The target is a bacterial MoaD/ThiS family protein: MKVKVKLYATFSRYHPGTLAGTPFEVELPEGSTLRDLINHLEIPESEVKVCFINARIQDLDTRLNDGDEAGIFPPVGGG

The starting binder is a nanobody, numbered sequentially along its chain: QVQLQESGGGLVQAGGSLRLSCAASERLSNLKSMGWFRQAPGREREFLAQIKFEGGIKYYAESVKDRTTISRDNAKNTVYLEMNNLNADDTGIYFCAARARSSRGPFFAYDYWGQGTQVTVSS

In silico complex, binder last:
Amino acid sequence: MKVKVKLYATFSRYHPGTLAGTPFEVELPEGSTLRDLINHLEIPESEVKVCFINARIQDLDTRLNDGDEAGIFPPVGGG
Amino acid sequence: QVQLQESGGGLVQAGGSLRLSCAASERLSNLKSMGWFRQAPGREREFLAQIKFEGGIKYYAESVKDRTTISRDNAKNTVYLEMNNLNADDTGIYFCAARARSSRGPFFAYDYWGQGTQVTVSS
Repeated sequence: MKVKVKLYATFSRYHPGTLAGTPFEVELPEGSTLRDLINHLEIPESEVKVCFINARIQDLDTRLNDGDEAGIFPPVGGG
Repeated sequence: QVQLQESGGGLVQAGGSLRLSCAASERLSNLKSMGWFRQAPGREREFLAQIKFEGGIKYYAESVKDRTTISRDNAKNTVYLEMNNLNADDTGIYFCAARARSSRGPFFAYDYWGQGTQVTVSS
């Protein structure tokens, strides 16, 4: 299944390319969760503040579906 | 030290397709991932695709996702990039890159790079 991903703020450093903040596509196994996606991107779970799927806040155990758009945010103002 | 050798570049007609190969000097299972980048003169290097070998997870730049496929052949220690519907903006040097299995760096911090192969799209 294919998911569009956007990494926000300091998480742009986990983008697979050099263009920070641009969306990218990830092809994942069926049944993958937000947690699985975060782990594939090698983002520590402890650094994740909030995730969105299709503009709705979701927890990390939420399963992804083909065509979903995921946004992943770090703590704001931390730092 | 892992060596990467790109091949399959050259002159391609607009509207055509390319298939690049990147042969690694080591088993792909000893690597975390391999990816493809390109660079046109005077522009920054652009990410195209990456494959993570554990689980076969694939990543594509949004700008090329609809016409690009990354794949692997474990028996040949080779990763491929296929891209369709080429146009003049696809002209550039295409680089293969790899992350070591032991890499602790950021996801985009590649440890090994090939020398690159030129792709030229004629109109």

All structures, and all gains, losses and ties described here, are computed rather than measured.

## Candidate 1: position 106

Mutating proline 106 to alanine probably leaves predicted binding about as tight. Either side chain at this CDR3 position only grazes the target's Arg13, so the proline ring seems to contribute little. The starting sequence remains the working design.

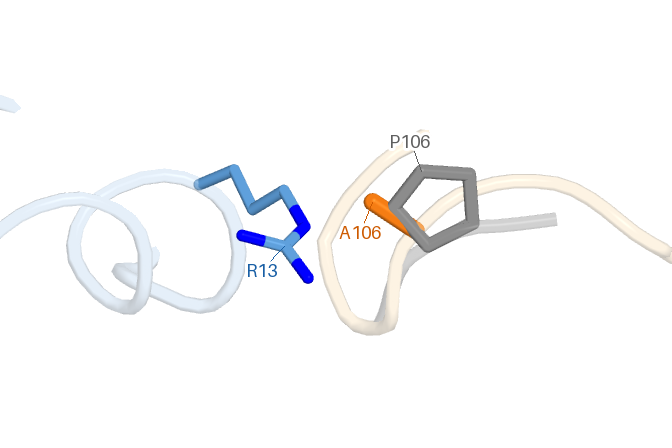
Proline 106 to alanine near the target's Arg13, with the old side chain gray, the new one orange and target residues blue. Each close-up shows one of several predicted models, with close polar atoms joined by dashes; the text goes by what most predictions agree on, which may be fewer bonds.

## Candidate 2: position 107

Against the working design, phenylalanine 107 to leucine is predicted to make a better binder. The phenylalanine only brushes the target's Tyr14 and His15, whereas leucine settles against Leu41 and Glu42, suggesting that a smaller, branched hydrophobe fits better. The binder's Phe108 also gains the target's Phe24, although its Tyr59 loses Phe24 and Leu41, and its Phe47 loses Gly17. Leu107 is carried forward.

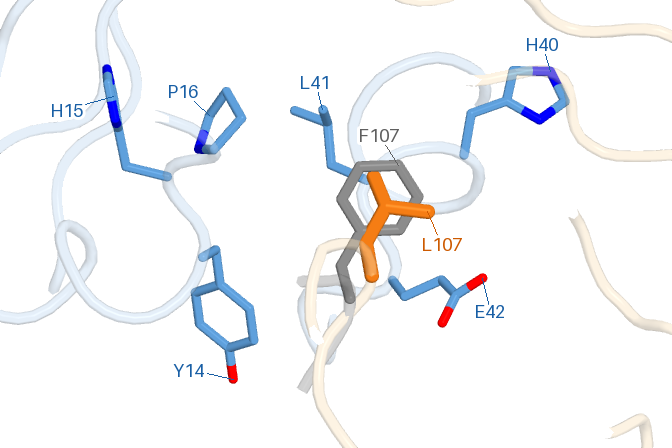
Phenylalanine 107 to leucine, with the target's Tyr14, His15, Pro16, His40, Leu41 and Glu42.

## Candidate 3: position 99

Arginine 99 to tyrosine appears detrimental to predicted binding. This CDR3 arginine forms a salt bridge with the target's Glu42, while the uncharged tyrosine finds no lasting contact. Losing the charge pair is the likely cost, and Arg99 stays.

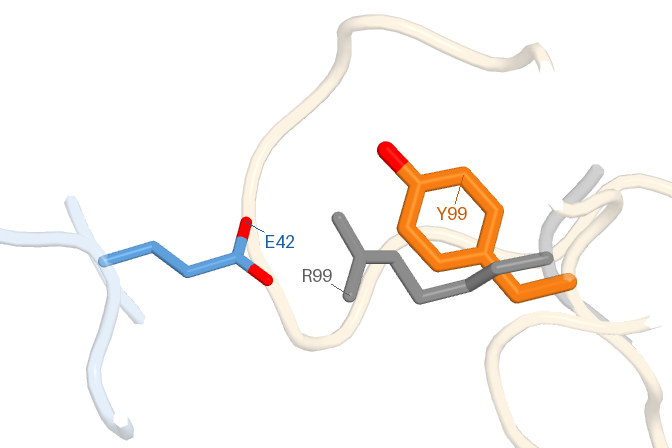
Arginine 99 to tyrosine, with the target's Glu42.

## Candidate 4: positions 59 and 107

Applied together, tyrosine 59 to lysine and leucine 107 back to phenylalanine are predicted to be highly detrimental. In the working design, Tyr59 of CDR2 rests on the target's Val26 and hydrogen-bonds to the backbone of its His40. The mutant cannot be placed reliably, so its contacts are unknown and the blame cannot be divided. Both mutations are dropped.

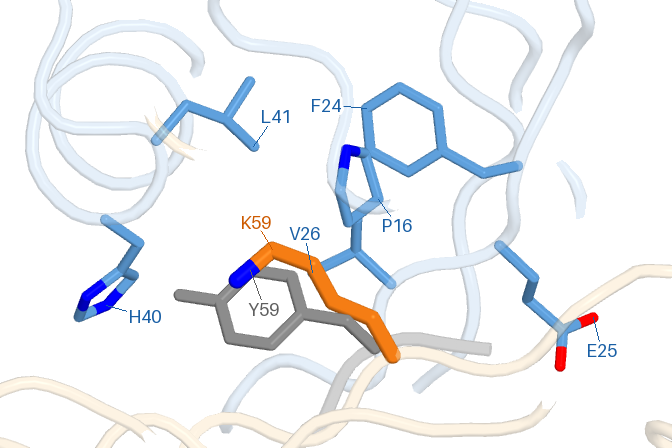
Tyrosine 59 to lysine, with the target's Pro16, Phe24, Glu25, Val26, His40 and Leu41.

## Candidate 5: positions 57 and 108

Isoleucine 57 to aspartate with phenylalanine 108 to methionine probably leaves the binder holding far less tightly, as modelled. Ile57 of CDR2 normally lies against the target's Leu28, Pro29 and His40, and Phe108 covers its Tyr14, His15, Pro16 and Phe24. A carboxylate would plausibly suit the isoleucine's largely nonpolar patch poorly, but no trustworthy pose emerges and neither mutation is tested alone. Neither is kept.

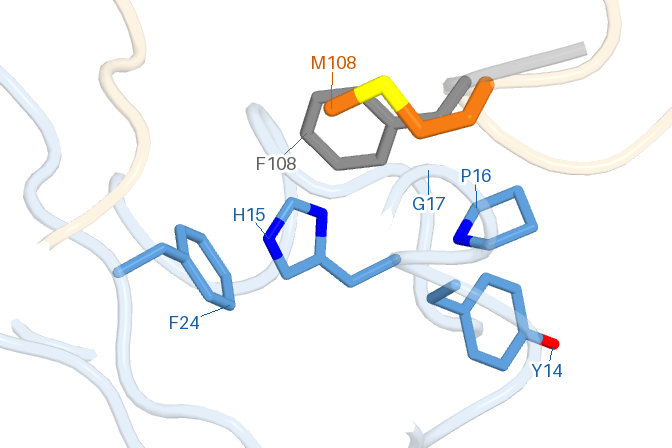
Phenylalanine 108 to methionine, with the target's Tyr14, His15, Pro16, Gly17 and Phe24.

## Candidate 6: positions 59 and 107

Against the working design, tyrosine 59 to lysine with leucine 107 to isoleucine is predicted to make a far poorer binder. Lys59 reaches the target's Val26 and Leu41 but lacks the hydrogen bond to His40, while Ile107 keeps Glu42 and loses Leu41. Both candidates carrying Lys59 fare badly, which suggests the tyrosine matters, though each also alters position 107. The pair is discarded.

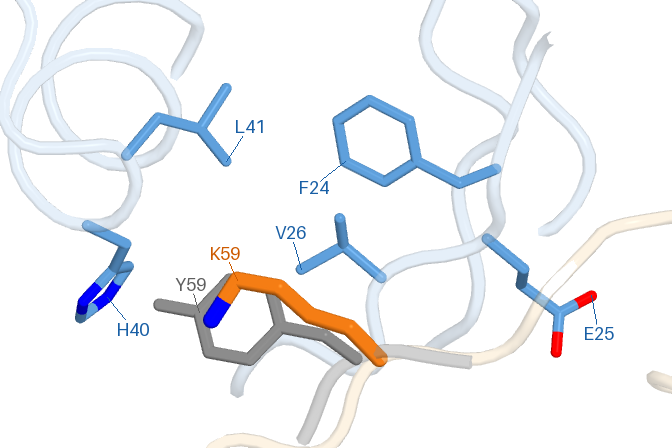
Tyrosine 59 to lysine, with the target's Phe24, Glu25, Val26, His40 and Leu41.

## Candidate 7: positions 106 and 108

Proline 106 to glutamate with phenylalanine 108 to alanine appears inconsequential for predicted binding. Glu106 keeps the proline's contact with the target's Tyr14 and adds Arg13. Ala108 gives up most of the ring's contacts, touching only Pro16 and Gly17. Meanwhile the binder's Phe47 regains Gly17, and its Tyr59 picks up Pro16 and Leu41. The ring looks dispensable, at least in this pairing, but the working design is unchanged.

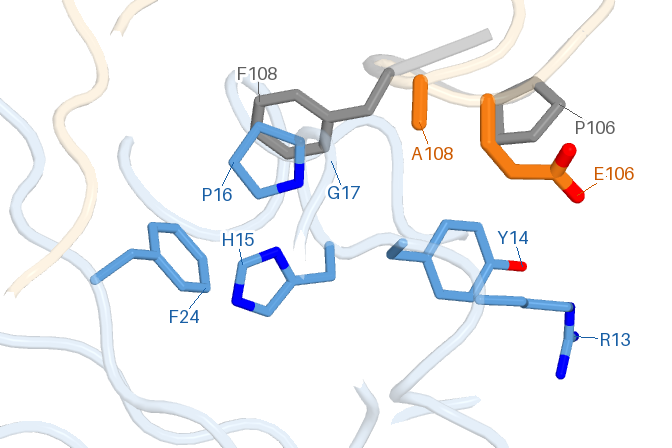
Phenylalanine 108 to alanine and proline 106 to glutamate, with the target's Arg13, Tyr14, His15, Pro16, Gly17 and Phe24.

## Candidate 8: position 108

Applied to this binder, phenylalanine 108 to serine is predicted to be beneficial. Serine touches only the target's Pro16, yet the binder's Phe47 again recovers Gly17, and its Tyr59 gains Pro16 and Leu41. Since the same shift accompanies alanine, the bulky ring may have been keeping those residues from seating fully. Ser108 joins the working design.

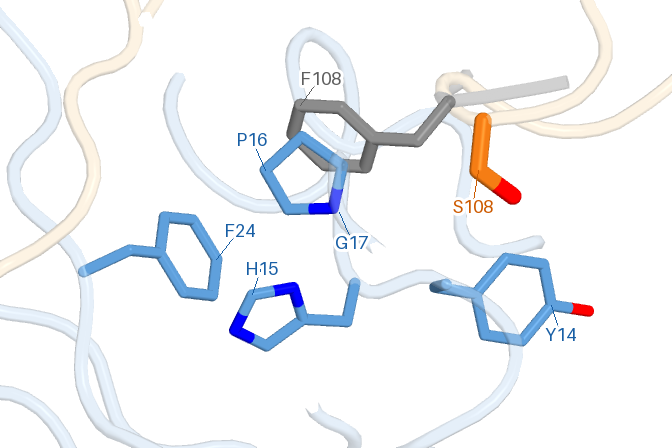
Phenylalanine 108 to serine, with the target's Tyr14, His15, Pro16, Gly17 and Phe24.

## Candidate 9: position 103

Serine 103 to asparagine probably leaves predicted affinity where it was. Neither small polar residue makes a persistent contact from this part of CDR3, so the target has little to tell them apart by. Ser103 stays.

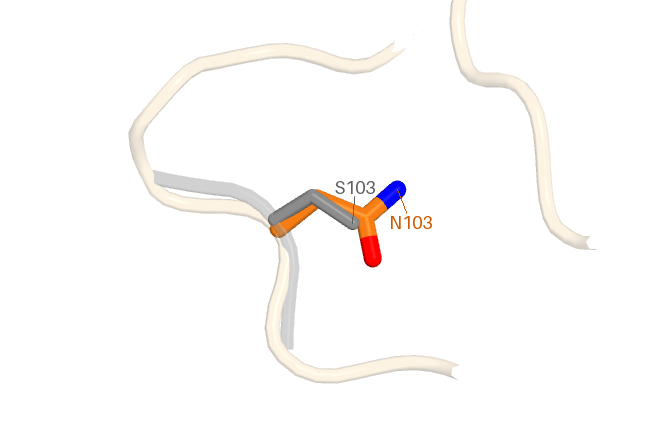
Serine 103 to asparagine, with no target residue close enough to draw.

## Candidate 10: position 105

Against the working design, glycine 105 to alanine is predicted to make a poorer binder. Both residues merely skim the target's Glu42, but the binder's Ser108 loses its contact with Pro16. Glycine allows backbone angles that other residues disfavor, so the added methyl group may disturb the shape of CDR3. Gly105 is retained.

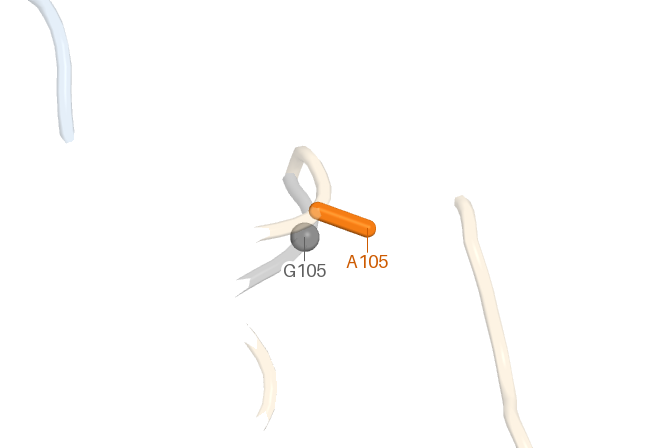
Glycine 105 to alanine, with no target residue close enough to draw.

## Candidate 11: positions 58 and 105

Lysine 58 to threonine with glycine 105 to serine appears detrimental in the prediction. In CDR2, Thr58 preserves the backbone hydrogen bond with the target's Glu27 but loses the lysine's packing against it. Ser105 stays marginal to Glu42, and the binder's Ser108 again leaves Pro16. New contacts, from the binder's Gln50 to the Pro16 backbone and from its Tyr59 to Phe24, evidently do not compensate. Either mutation could be responsible, and neither is kept.

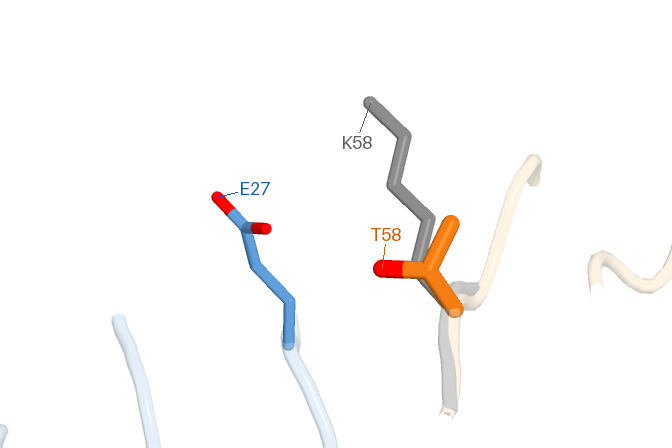
Lysine 58 to threonine, with the target's Glu27.

## Candidate 12: position 108

Applied to this binder, serine 108 to proline is predicted to be detrimental. The serine's contact with the target's Pro16 disappears, and the binder's neighboring Leu107 comes away from Leu41 and Glu42, though its Tyr59 gains Phe24. Proline restricts the backbone and removes an amide hydrogen, which may distort the loop. Ser108 stays.

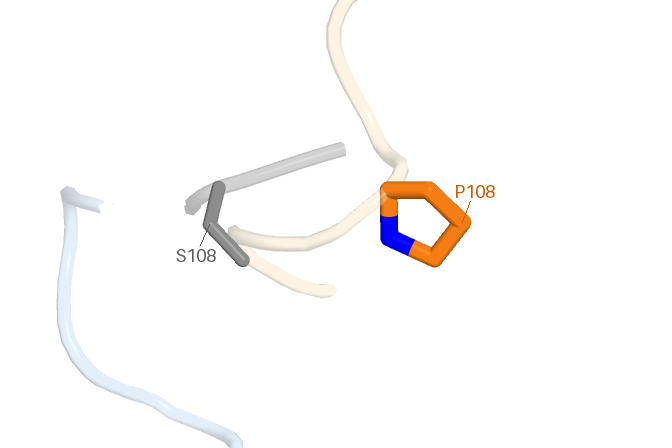
Serine 108 to proline, with the old binder laid onto the new pose and no target residue close enough to draw.

## Candidate 13: position 107

Returning leucine 107 to phenylalanine probably loosens the modelled binding. The ring keeps leucine's contacts with the target's Pro16, Leu41 and Glu42 and adds Tyr14, while the binder's Tyr59 gains Phe24. These contacts do not explain the loss, but the result agrees with candidate 2 in favoring leucine, which is retained.

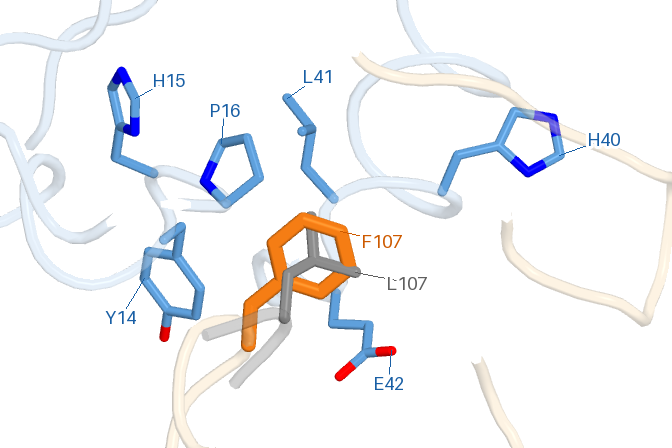
Leucine 107 to phenylalanine, with the target's Tyr14, His15, Pro16, His40, Leu41 and Glu42.

## Candidate 14: positions 104 and 110

Against the working design, arginine 104 to proline with tyrosine 110 to phenylalanine is predicted to make a better binder. Both sit in CDR3, at the margin of the interface. Pro104 just reaches the target's Glu42 where arginine had no stable contact, and Phe110 grazes Pro16 as tyrosine did. The binder's Gln50 gains a hydrogen bond to the Pro16 backbone, while its Ser108 loses Pro16 and lies against Gly17. The benefit may come through loop shape, but neither mutation can be credited alone. Both are carried forward.

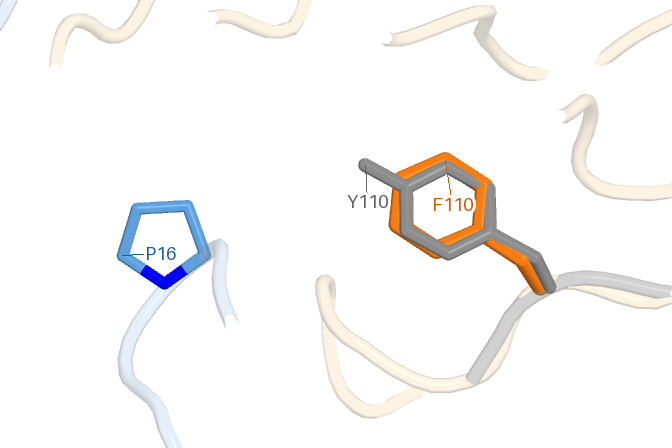
Tyrosine 110 to phenylalanine, with the target's Pro16.

## Candidate 15: position 108

In this new background, serine 108 to proline appears strongly detrimental to predicted binding. Proline trades the serine's contact with the target's Gly17 for His15 and Pro16, and the binder's Tyr59 gains Phe24. Nothing there accounts for so large a drop, although a second loss with proline fits the idea that this backbone tolerates restraint poorly. Ser108 stays.

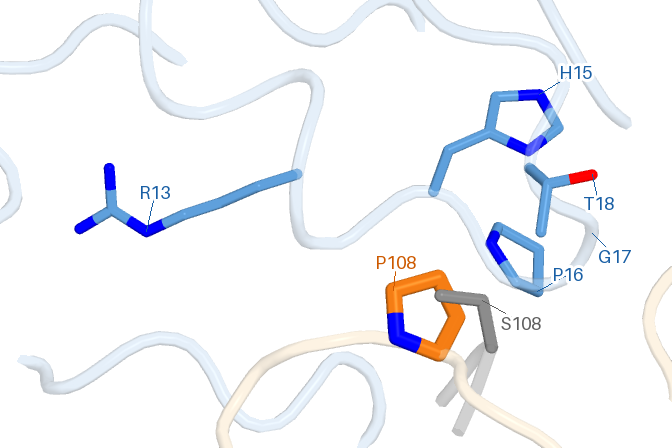
Serine 108 to proline, with the target's Arg13, His15, Pro16, Gly17 and Thr18.

## Candidate 16: positions 59 and 108

Applied together, tyrosine 59 to asparagine and serine 108 to arginine are predicted to be highly detrimental. Asn59 still touches the target's Pro16 and hydrogen-bonds to His40, but no longer reaches Val26 or Leu41. Arg108 spreads over Arg13, Pro16 and Gly17 and bonds to the Arg13 backbone, while the binder's Gln50 loses its bond to Pro16. Lost hydrophobic packing at 59 and renewed bulk at 108 are both plausible causes. Neither mutation is kept.

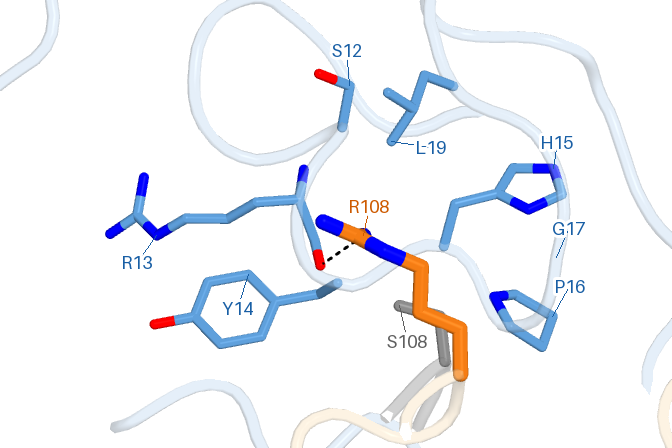
Serine 108 to arginine, with the target's Ser12, Arg13, Tyr14, His15, Pro16, Gly17 and Leu19.

## What this target wants

The best design is candidate 14, which carries Pro104, Leu107, Ser108 and Phe110. It is predicted to bind far better than the start, with a confidently modelled interface.

Its sequence is: QVQLQESGGGLVQAGGSLRLSCAASERLSNLKSMGWFRQAPGREREFLAQIKFEGGIKYYAESVKDRTTISRDNAKNTVYLEMNNLNADDTGIYFCAARARSSPGPLSAFDYWGQGTQVTVSS

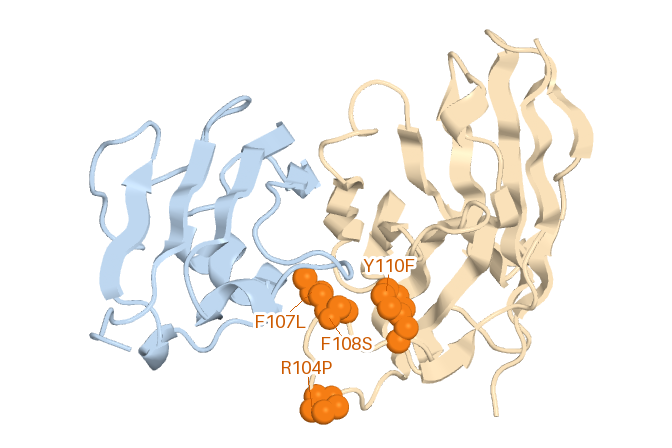
The final complex, with the target pale blue, the binder pale orange and the side chains that differ from the start as orange spheres.

The predictions favor a binder that runs along the target's strand, with backbone hydrogen bonds from binder Lys58 and Tyr60 to target Glu27 and Glu25. Salt bridges from the framework's Glu62 and Lys65 to the target's Lys4 and Glu25 flank this pairing. The target's Glu42 is met by positive charge from the binder's Lys32, Lys52 and Arg99, although only Arg99 is tested.

For packing, the predictions favor a hydrophobe at binder position 57 against the target's Leu28 and Pro29. They also favor tyrosine at 59, spanning the target's Pro16, Val26 and Leu41 while bonding to the His40 backbone. The evidence for both comes from paired mutations. In CDR3, leucine is preferred to phenylalanine at 107, along with glycine at 105 and a small, non-proline residue at 108, where serine does best. This seems to leave room for the binder's Phe47 and Tyr59 to meet the target's loop around Pro16.

The changes to avoid, on these predictions, are removing the charge at 99, adding a side chain at 105, placing proline at 108 and, less certainly, putting charged or small polar residues at 57 or 59. Extra contacts alone do not make a design better here.